Engineer: This site on L-rhamnose mutarotase from Clostridia offers an alanine-rich helix and a nearby loop. How does a minibinder grip a surface where so many side chains are small?

The target sequence is: MERFAWTAQLLPGRLDEYIRRHDEIWPEMTAVLEEAGIRNYSIWTDGQVLFGYYECDSVARAAAVQAASQVVSRWNEYMKDVMVMAFDPQSGTSVRLRQVFMHPRPGGDTAPG

The starting binder is: SKELLEEKRLEFFLIIKLNKDNDLVFAYTSLFNRYKFAVEAGVPDDSPEVQEILQNLAETGEEAAIQIIKDAIEENQ

A model of the two together, with the target as the first chain:
Amino acid sequence: MERFAWTAQLLPGRLDEYIRRHDEIWPEMTAVLEEAGIRNYSIWTDGQVLFGYYECDSVARAAAVQAASQVVSRWNEYMKDVMVMAFDPQSGTSVRLRQVFMHPRPGGDTAPG
Amino acid sequence: SKELLEEKRLEFFLIIKLNKDNDLVFAYTSLFNRYKFAVEAGVPDDSPEVQEILQNLAETGEEAAIQIIKDAIEENQ
Repeated sequence: MERFAWTAQLLPGRLDEYIRRHDEIWPEMTAVLEEAGIRNYSIWTDGQVLFGYYECDSVARAAAVQAASQVVSRWNEYMKDVMVMAFDPQSGTSVRLRQVFMHPRPGGDTAPG
Repeated sequence: SKELLEEKRLEFFLIIKLNKDNDLVFAYTSLFNRYKFAVEAGVPDDSPEVQEILQNLAETGEEAAIQIIKDAIEENQ
């Protein structure tokens, strides 16, 4: 199991609309998340910064499925007026977040995360 | 161009489904995103920046195709 985290910025005054669009998430977006093997996806905010987190079998493959998807491309265009994703245009990727701590599940013989 | 981007997207879909090397998949993902971003920004394909990205996409795609063929040969021997 692998873990992925991202950060982004809400545009001023757009939090309620951000919430509404996720409450009404497109069924075809849900299908992409399932195809990507994404589980336990949650998004958090202090009202200005967004923090996303999900689990999957492979972050590389989950990222590839999302990158290849026309549905994700349409979703990202749709979301441009409520948020700005932090990414590096020279590398074509988001700013990398590094996991610096994980407390493992009870009773686990699982490898460190 | 948007037309070439869709061609690369179809290739990418096949790489995801057929290639088991996560490092190759990740490398292609990064290059595909760079090309997609350039197309969305209106950068023409004949610009030096985009030509470099397309060359790297072609090289990484060739590497992925070779790996798929090697795996198939090994399974049939």

Analyst: Small side chains leave backbone exposed, so both close packing and hydrogen bonding are possible. All the structures and outcomes here are computed predictions, plausible but unverified by measurement.

Engineer: The first trial makes Phe12Trp and Arg34Thr in the binder. Phe12, in helix 1, rests on target Ala64, Ala67 and Ala68. Arg34, in helix 2, hydrogen-bonds to the target's Gln90 backbone and lies against Ser91 and Gly92. Is the pair likely to harm binding?

Analyst: Yes, likely very harmful. The variant has no reliable bound position. Tryptophan may be too bulky and threonine too short to reach the loop, but their effects cannot be separated.

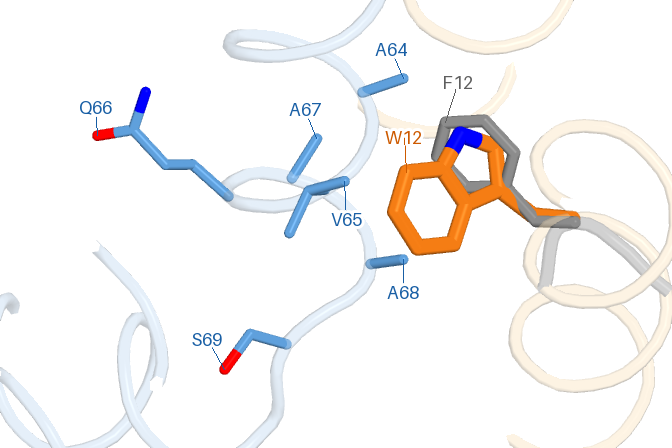
Phe12Trp, overlaid on the earlier pose beside target Ala64, Ala67 and Ala68, with the old side chain gray, the new one orange and target residues blue. In every panel, a dashed line is a polar contact in that particular model; the text follows the consensus of the predictions, so the two can differ.

Engineer: Binder Asn19, in a loop, hydrogen-bonds through its backbone to target Arg61, and Asn22 in helix 2 bonds to the same arginine. How should Asn19Leu with Asn22Asp rank against the start?

Analyst: Above it in predicted binding, so it becomes the current lead. Leu19 keeps the backbone bond. Asp22 forms a salt bridge with Arg61 and a hydrogen bond to target Ser58, which probably outweigh the like charge of target Glu2 nearby. Binder Val25 gains contact with target Ala60, while binder Ile16 loses target Val65.

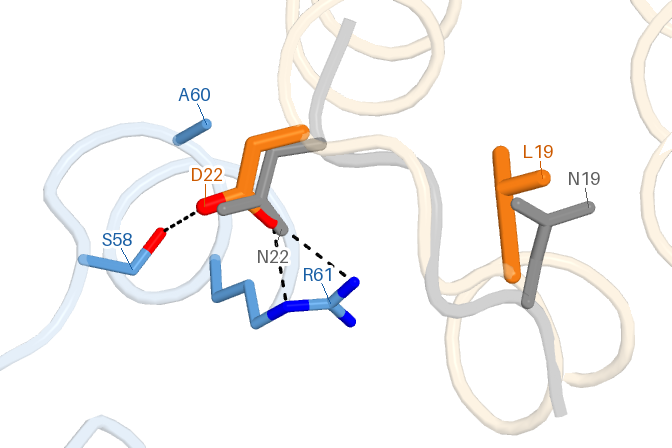
Asn22Asp and Asn19Leu with target Ser58, Ala60 and Arg61.

Engineer: Phe12Leu replaces the ring lying on those three alanines, and Gln55Glu changes a helix 3 residue with no lasting target contact. True or false: together they boost affinity.

Analyst: True, predicted affinity rises, and both carry forward. Leu12 touches target Ala67 and Ala68, while Glu55 still has no steady partner. Binder Ile16 regains Val65, binder Phe26 gains Ala60, and binder Lys36 shifts its hydrogen bond from the target's Ala67 backbone to Ser73. The smaller leucine may let the helices settle better, though it is not tested alone.

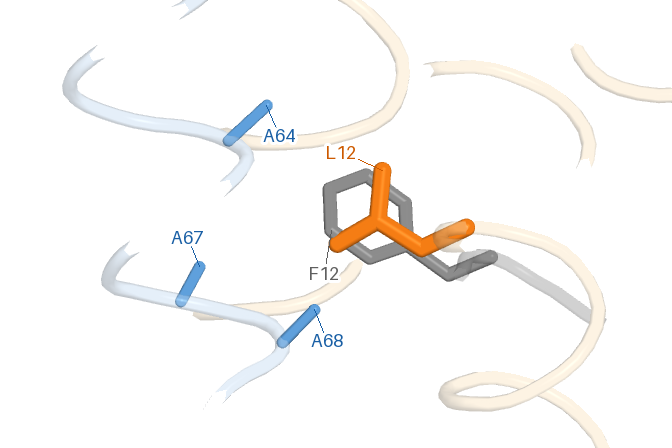
Phe12Leu with target Ala64, Ala67 and Ala68.

Engineer: I need a binder at least as good as the current lead. Phe26, in helix 2, covers target Ala60 and Thr93. Does Phe26Ala clear that bar?

Analyst: Yes, it is predicted to match the lead, which stays unchanged. Ala26 only grazes Ala60, so the ring appears dispensable.

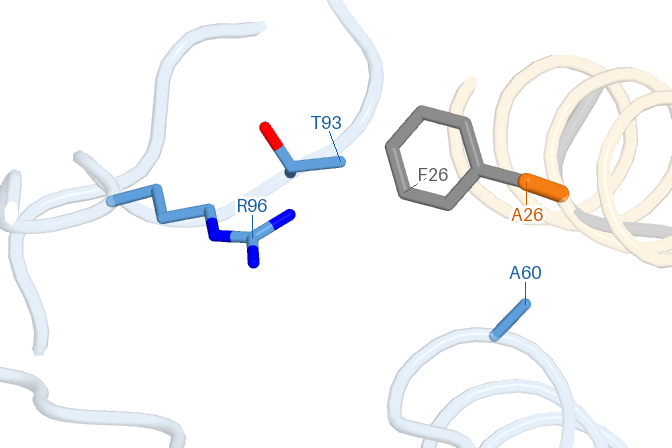
Phe26Ala with target Ala60, Thr93 and Arg96.

Engineer: Next come Leu19Asp and Asp22Arg. Leu19 has its backbone bond to target Arg61, and Asp22 engages both Arg61 and Ser58. Are these mutations likely to hurt?

Analyst: Yes, the predicted loss is large, and no dependable complex emerges. Arg22 would replace a salt bridge with repulsion from Arg61, a plausible cause, although Asp19 may contribute.

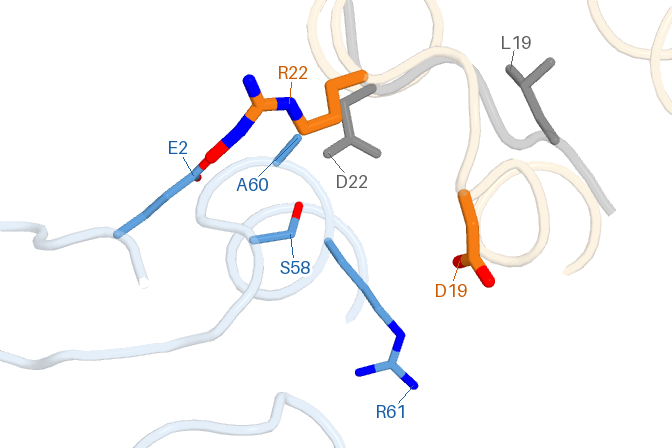
Asp22Arg and Leu19Asp with target Glu2, Ser58, Ala60 and Arg61.

Engineer: In helix 2, Phe32 meets target Ala67, and Phe37 lies against target Phe87 and Pro89. Where does Phe32Tyr with Phe37Tyr rank?

Analyst: Level with the current lead in modelled binding, so neither is kept. Both tyrosines retain those contacts, suggesting that the rings do the work and the hydroxyls are simply tolerated.

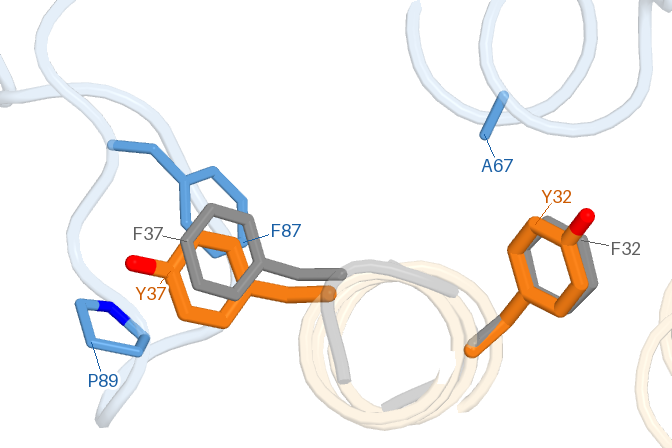
Phe37Tyr and Phe32Tyr with target Ala67, Phe87 and Pro89.

Engineer: Arg9, in helix 1, hydrogen-bonds to the target's Ala68 backbone and leans on Ala68 and Gln70. True or false: Arg9Lys raises affinity when paired with Phe37Asn, which replaces the ring on Phe87 and Pro89.

Analyst: False; expected affinity falls. Lys9 still touches Ala68 but bonds to Gln70 instead. Asn37 trades the ring's packing for a bond to the target's Gly92 backbone, while binder Asn33 loses Gly92 and binder Phe26 loses Thr93. Either the lost packing or the lost arginine bond could be responsible.

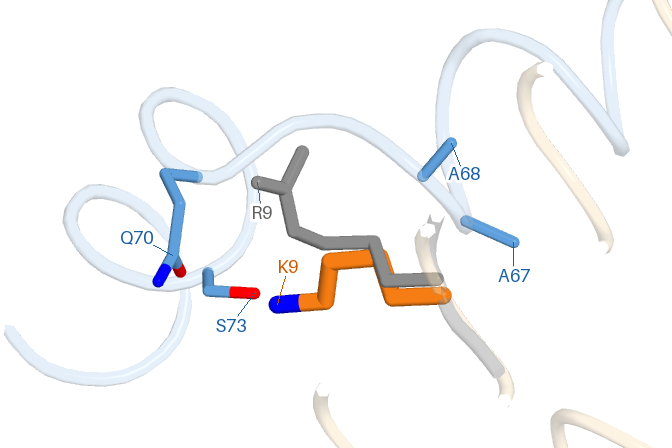
Arg9Lys with target Ala67, Ala68, Gln70 and Ser73.

Engineer: Phe13His changes a helix 1 residue resting on target Ala68, and Asp22Leu changes the partner of Ser58 and Arg61. Is this variant at least as good as the current lead?

Analyst: No, it is predicted to fall far short. His13 touches Ala68 and bonds to its backbone, but Leu22 merely brushes Ser58 and Ala60. Binder Lys20 loses its backbone bond to Arg61, and Lys36 its bond to Ser73. The missing carboxylate at 22 is the likelier cause.

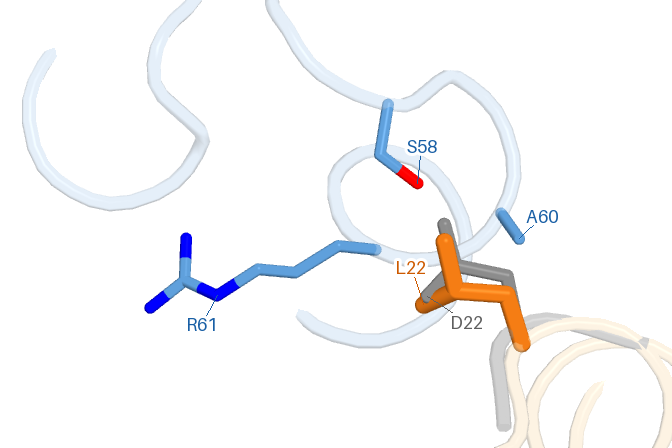
Asp22Leu with target Ser58, Ala60 and Arg61.

Engineer: Leu12 sits on target Ala67 and Ala68. Is Leu12Tyr alone likely to be harmful?

Analyst: Yes, likely severely so. The binder can no longer be placed with confidence. A rigid ring tipped with a hydroxyl probably fits poorly against these methyl groups.

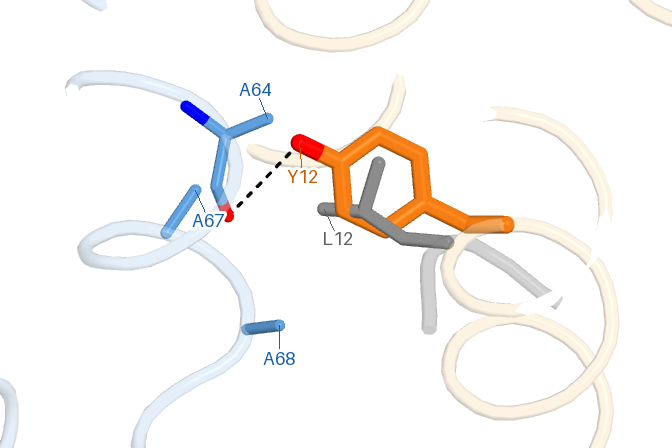
Leu12Tyr with target Ala64, Ala67 and Ala68.

Engineer: Leu12Phe returns the starting residue to that alanine patch, alongside Ser30Pro in helix 2, where serine skims target Ser91, Gly92 and Thr93. How does this rank?

Analyst: Far below the current lead in predicted binding, with no trustworthy bound arrangement. Phe12 allows a complex in earlier designs, so suspicion falls on proline, which lacks the backbone hydrogen a helix needs. Both may contribute.

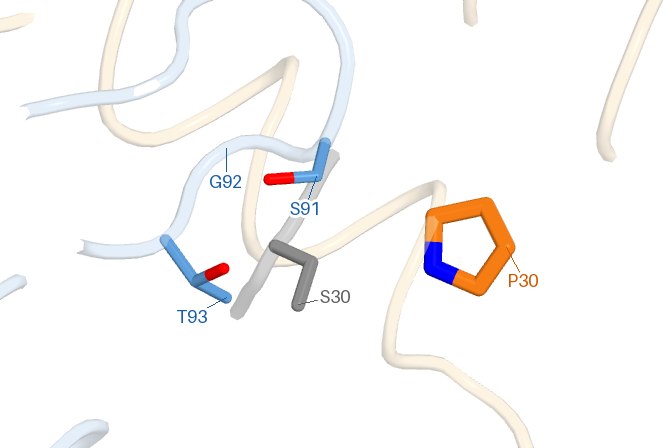
Ser30Pro, overlaid on the earlier pose beside target Ser91, Gly92 and Thr93.

Engineer: Phe13 contacts target Ala68, and Thr29 in helix 2 contacts target Ala64. True or false: Phe13Thr with Thr29Ser strengthens binding.

Analyst: False; computed affinity stays level, and the lead stands. Thr13 scarcely reaches Ala68, Ser29 holds on to Ala64, and binder Phe26 picks up target Ala63. Neither the ring at 13 nor the methyl at 29 seems essential.

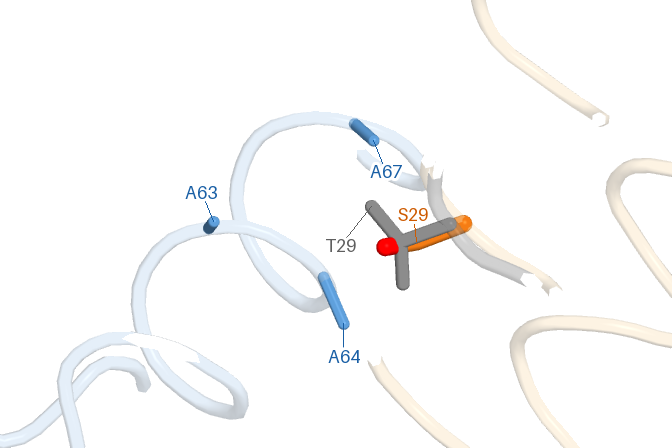
Thr29Ser with target Ala63, Ala64 and Ala67.

Engineer: In helix 2, Asn33 touches target Phe87 and Gly92 and bonds to the Gly92 backbone. Arg34 lies along target Gln90 to Gly92, bonding to the Gln90 backbone. Does Asn33Asp with Arg34Glu at least match the current lead?

Analyst: No, it misses by a wide predicted margin, and its placement is uncertain. Carboxylates cannot donate hydrogen bonds to backbone carbonyls, so the pair probably forfeits the grip on this loop. Each mutation's share is unknown.

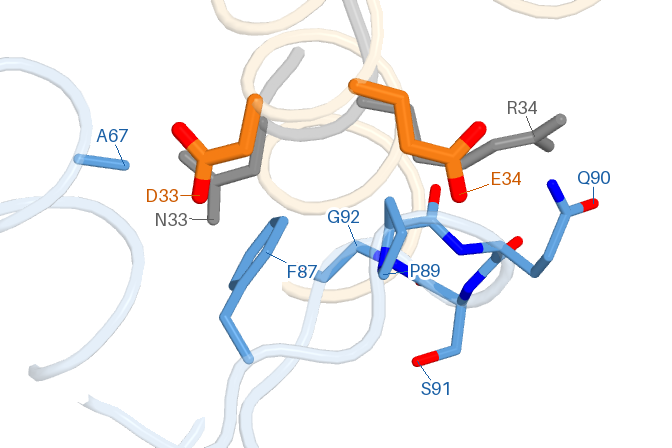
Arg34Glu and Asn33Asp, overlaid on the earlier pose beside target Phe87 and Pro89 to Gly92.

Engineer: Glu6, in helix 1, hydrogen-bonds to target Gln70. Is Glu6Asp likely to damage binding?

Analyst: No, likely neutral, and it is not carried forward. The shorter Asp6 has no steady contact, and binder Lys36 switches from Ser73 back to the Ala67 backbone. The Gln70 bond may be worth little because water can replace it.

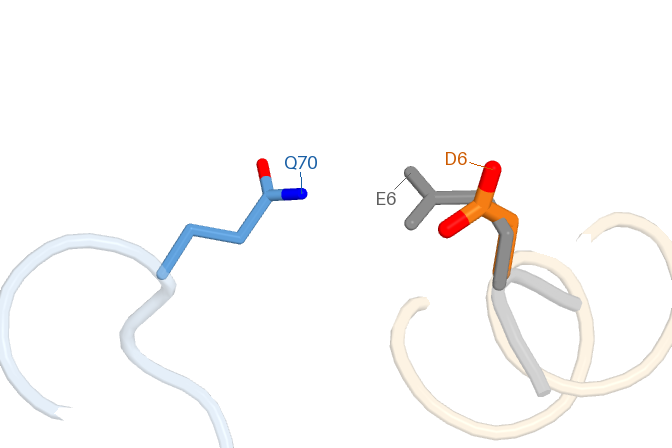
Glu6Asp with target Gln70.

Engineer: Phe13Ser and Phe26Val remove the ring on target Ala68 and the ring on Ala60 and Thr93. Where does that variant stand?

Analyst: About level in predicted binding, leaving the current lead in place. Ser13 hardly meets Ala68, and Val26 keeps only Ala60. Again, both positions appear to accept smaller residues.

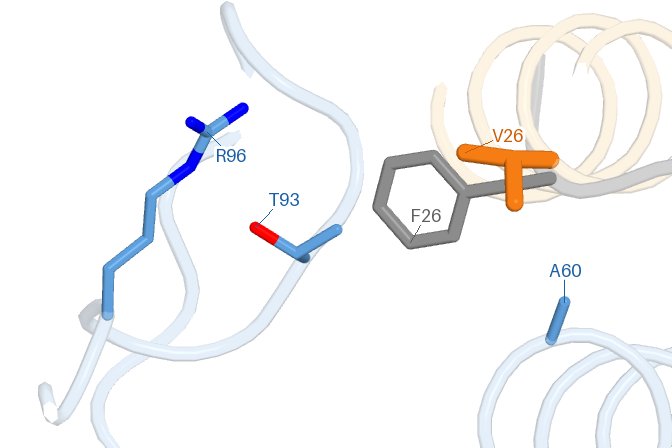
Phe26Val with target Ala60, Thr93 and Arg96.

Engineer: Leu12 faces target Ala67 and Ala68, while Lys20, in the binder's loop, bonds through its backbone to Arg61. True or false: Leu12Trp with Lys20Gln improves affinity.

Analyst: False; predicted affinity drops sharply, and no convincing complex forms. Glutamine can offer the same backbone bond, so crowding by tryptophan is the more plausible explanation.

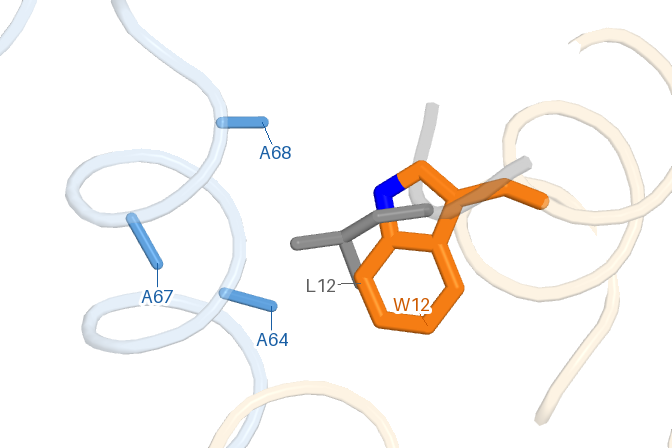
Leu12Trp, overlaid on the earlier pose beside target Ala64, Ala67 and Ala68.

Engineer: Leu12Tyr and Phe13Asn alter neighbors that both touch target Ala68, with Leu12 also on Ala67. Does this variant meet the bar set by the current lead?

Analyst: No, it is computed to be far weaker, with no clear bound position. Tyr12 alone does the same, and Asn13 evidently fails to rescue it.

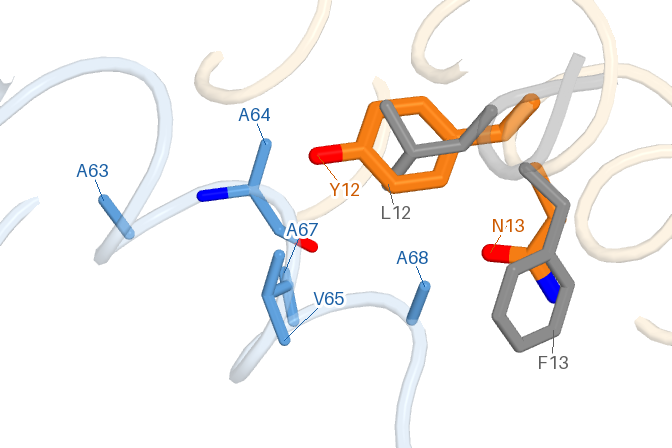
Leu12Tyr and Phe13Asn, overlaid on the earlier pose beside target Ala64, Ala67 and Ala68.

Engineer: Phe13Ile, by itself, replaces the ring resting on target Ala68. Is it likely to be harmful?

Analyst: No, likely beneficial, and it becomes the current lead. Ile13 makes only glancing contact with Ala68, so the contacts do not explain the gain.

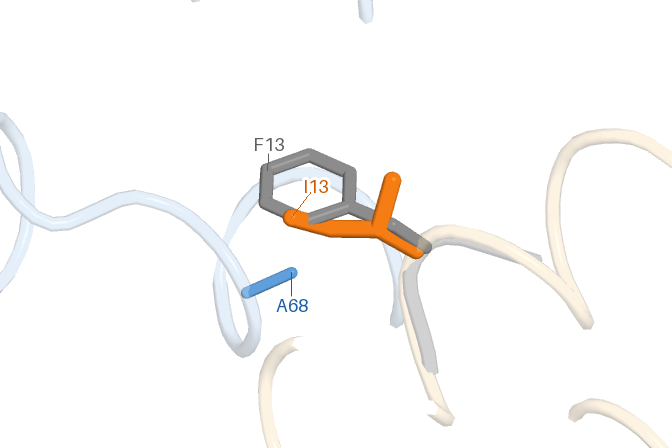
Phe13Ile with target Ala68.

Engineer: Arg9 bonds to the target's Ala68 backbone and touches Gln70, while Phe26 covers Ala60 and Thr93. How should Arg9Met with Phe26Val rank?

Analyst: Far below the current lead in expected binding, with no reliable placement. Val26 is tolerated in an earlier trial, which points toward methionine and its inability to donate arginine's hydrogen bond.

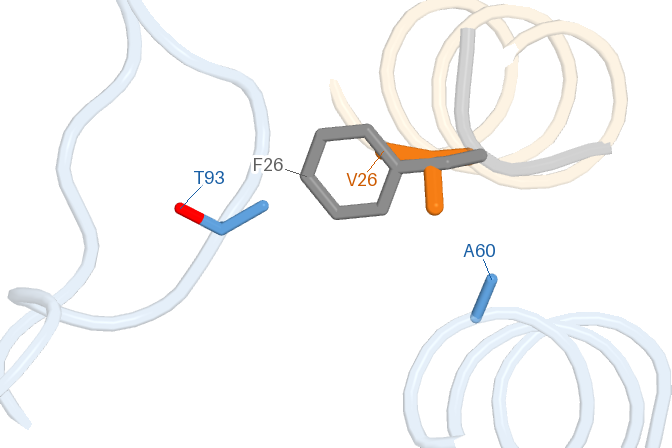
Phe26Val, overlaid on the earlier pose beside target Ala60 and Thr93.

Engineer: Which design ranks best overall?

Analyst: The one carrying Phe12Leu, Phe13Ile, Asn19Leu, Asn22Asp and Gln55Glu. It is predicted to bind far better than the start, with a confidently modelled interface.

Its sequence is: SKELLEEKRLELILIIKLLKDDDLVFAYTSLFNRYKFAVEAGVPDDSPEVQEILENLAETGEEAAIQIIKDAIEENQ

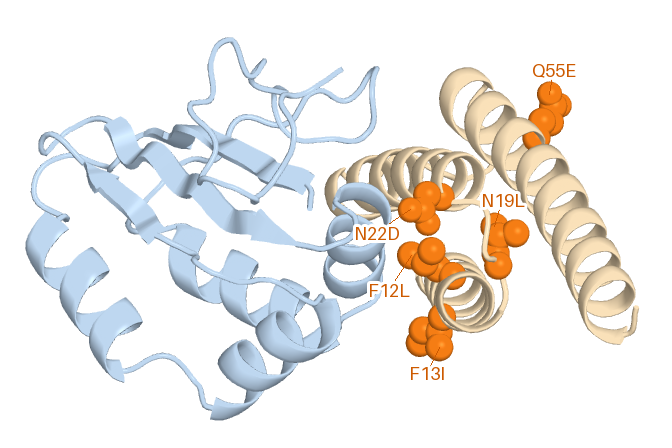
The final complex, with the target pale blue, the binder pale orange and side chains that differ from the start as orange spheres.

Engineer: What does this target want from a binder?

Analyst: Along the target's helix, the predictions favor moderately sized aliphatic side chains: binder Leu12 on Ala67 and Ala68, and Ile16 on Ala64 and Val65, with isoleucine also preferred at 13. Polar anchors flank that patch. Binder Arg9 bonds to the Ala68 backbone, while Asp22 pairs with target Arg61 and Ser58, and the binder backbone at 16, 19 and 20 also holds Arg61.

On the target's loop, they favor hydrogen-bond donors at binder 33 and 34, which reach the Gly92 and Pro89 backbone in the final design, and an aromatic ring at 37 against Phe87 and Pro89. Binder positions 6, 26, 29 and 32 look more forgiving.

The clearest thing to avoid is tyrosine at 12. On the less certain evidence of paired mutations, the predictions also disfavor tryptophan there, arginine or leucine at 22, proline within helix 2, acids at 33 and 34, and giving up Arg9 or the ring at 37.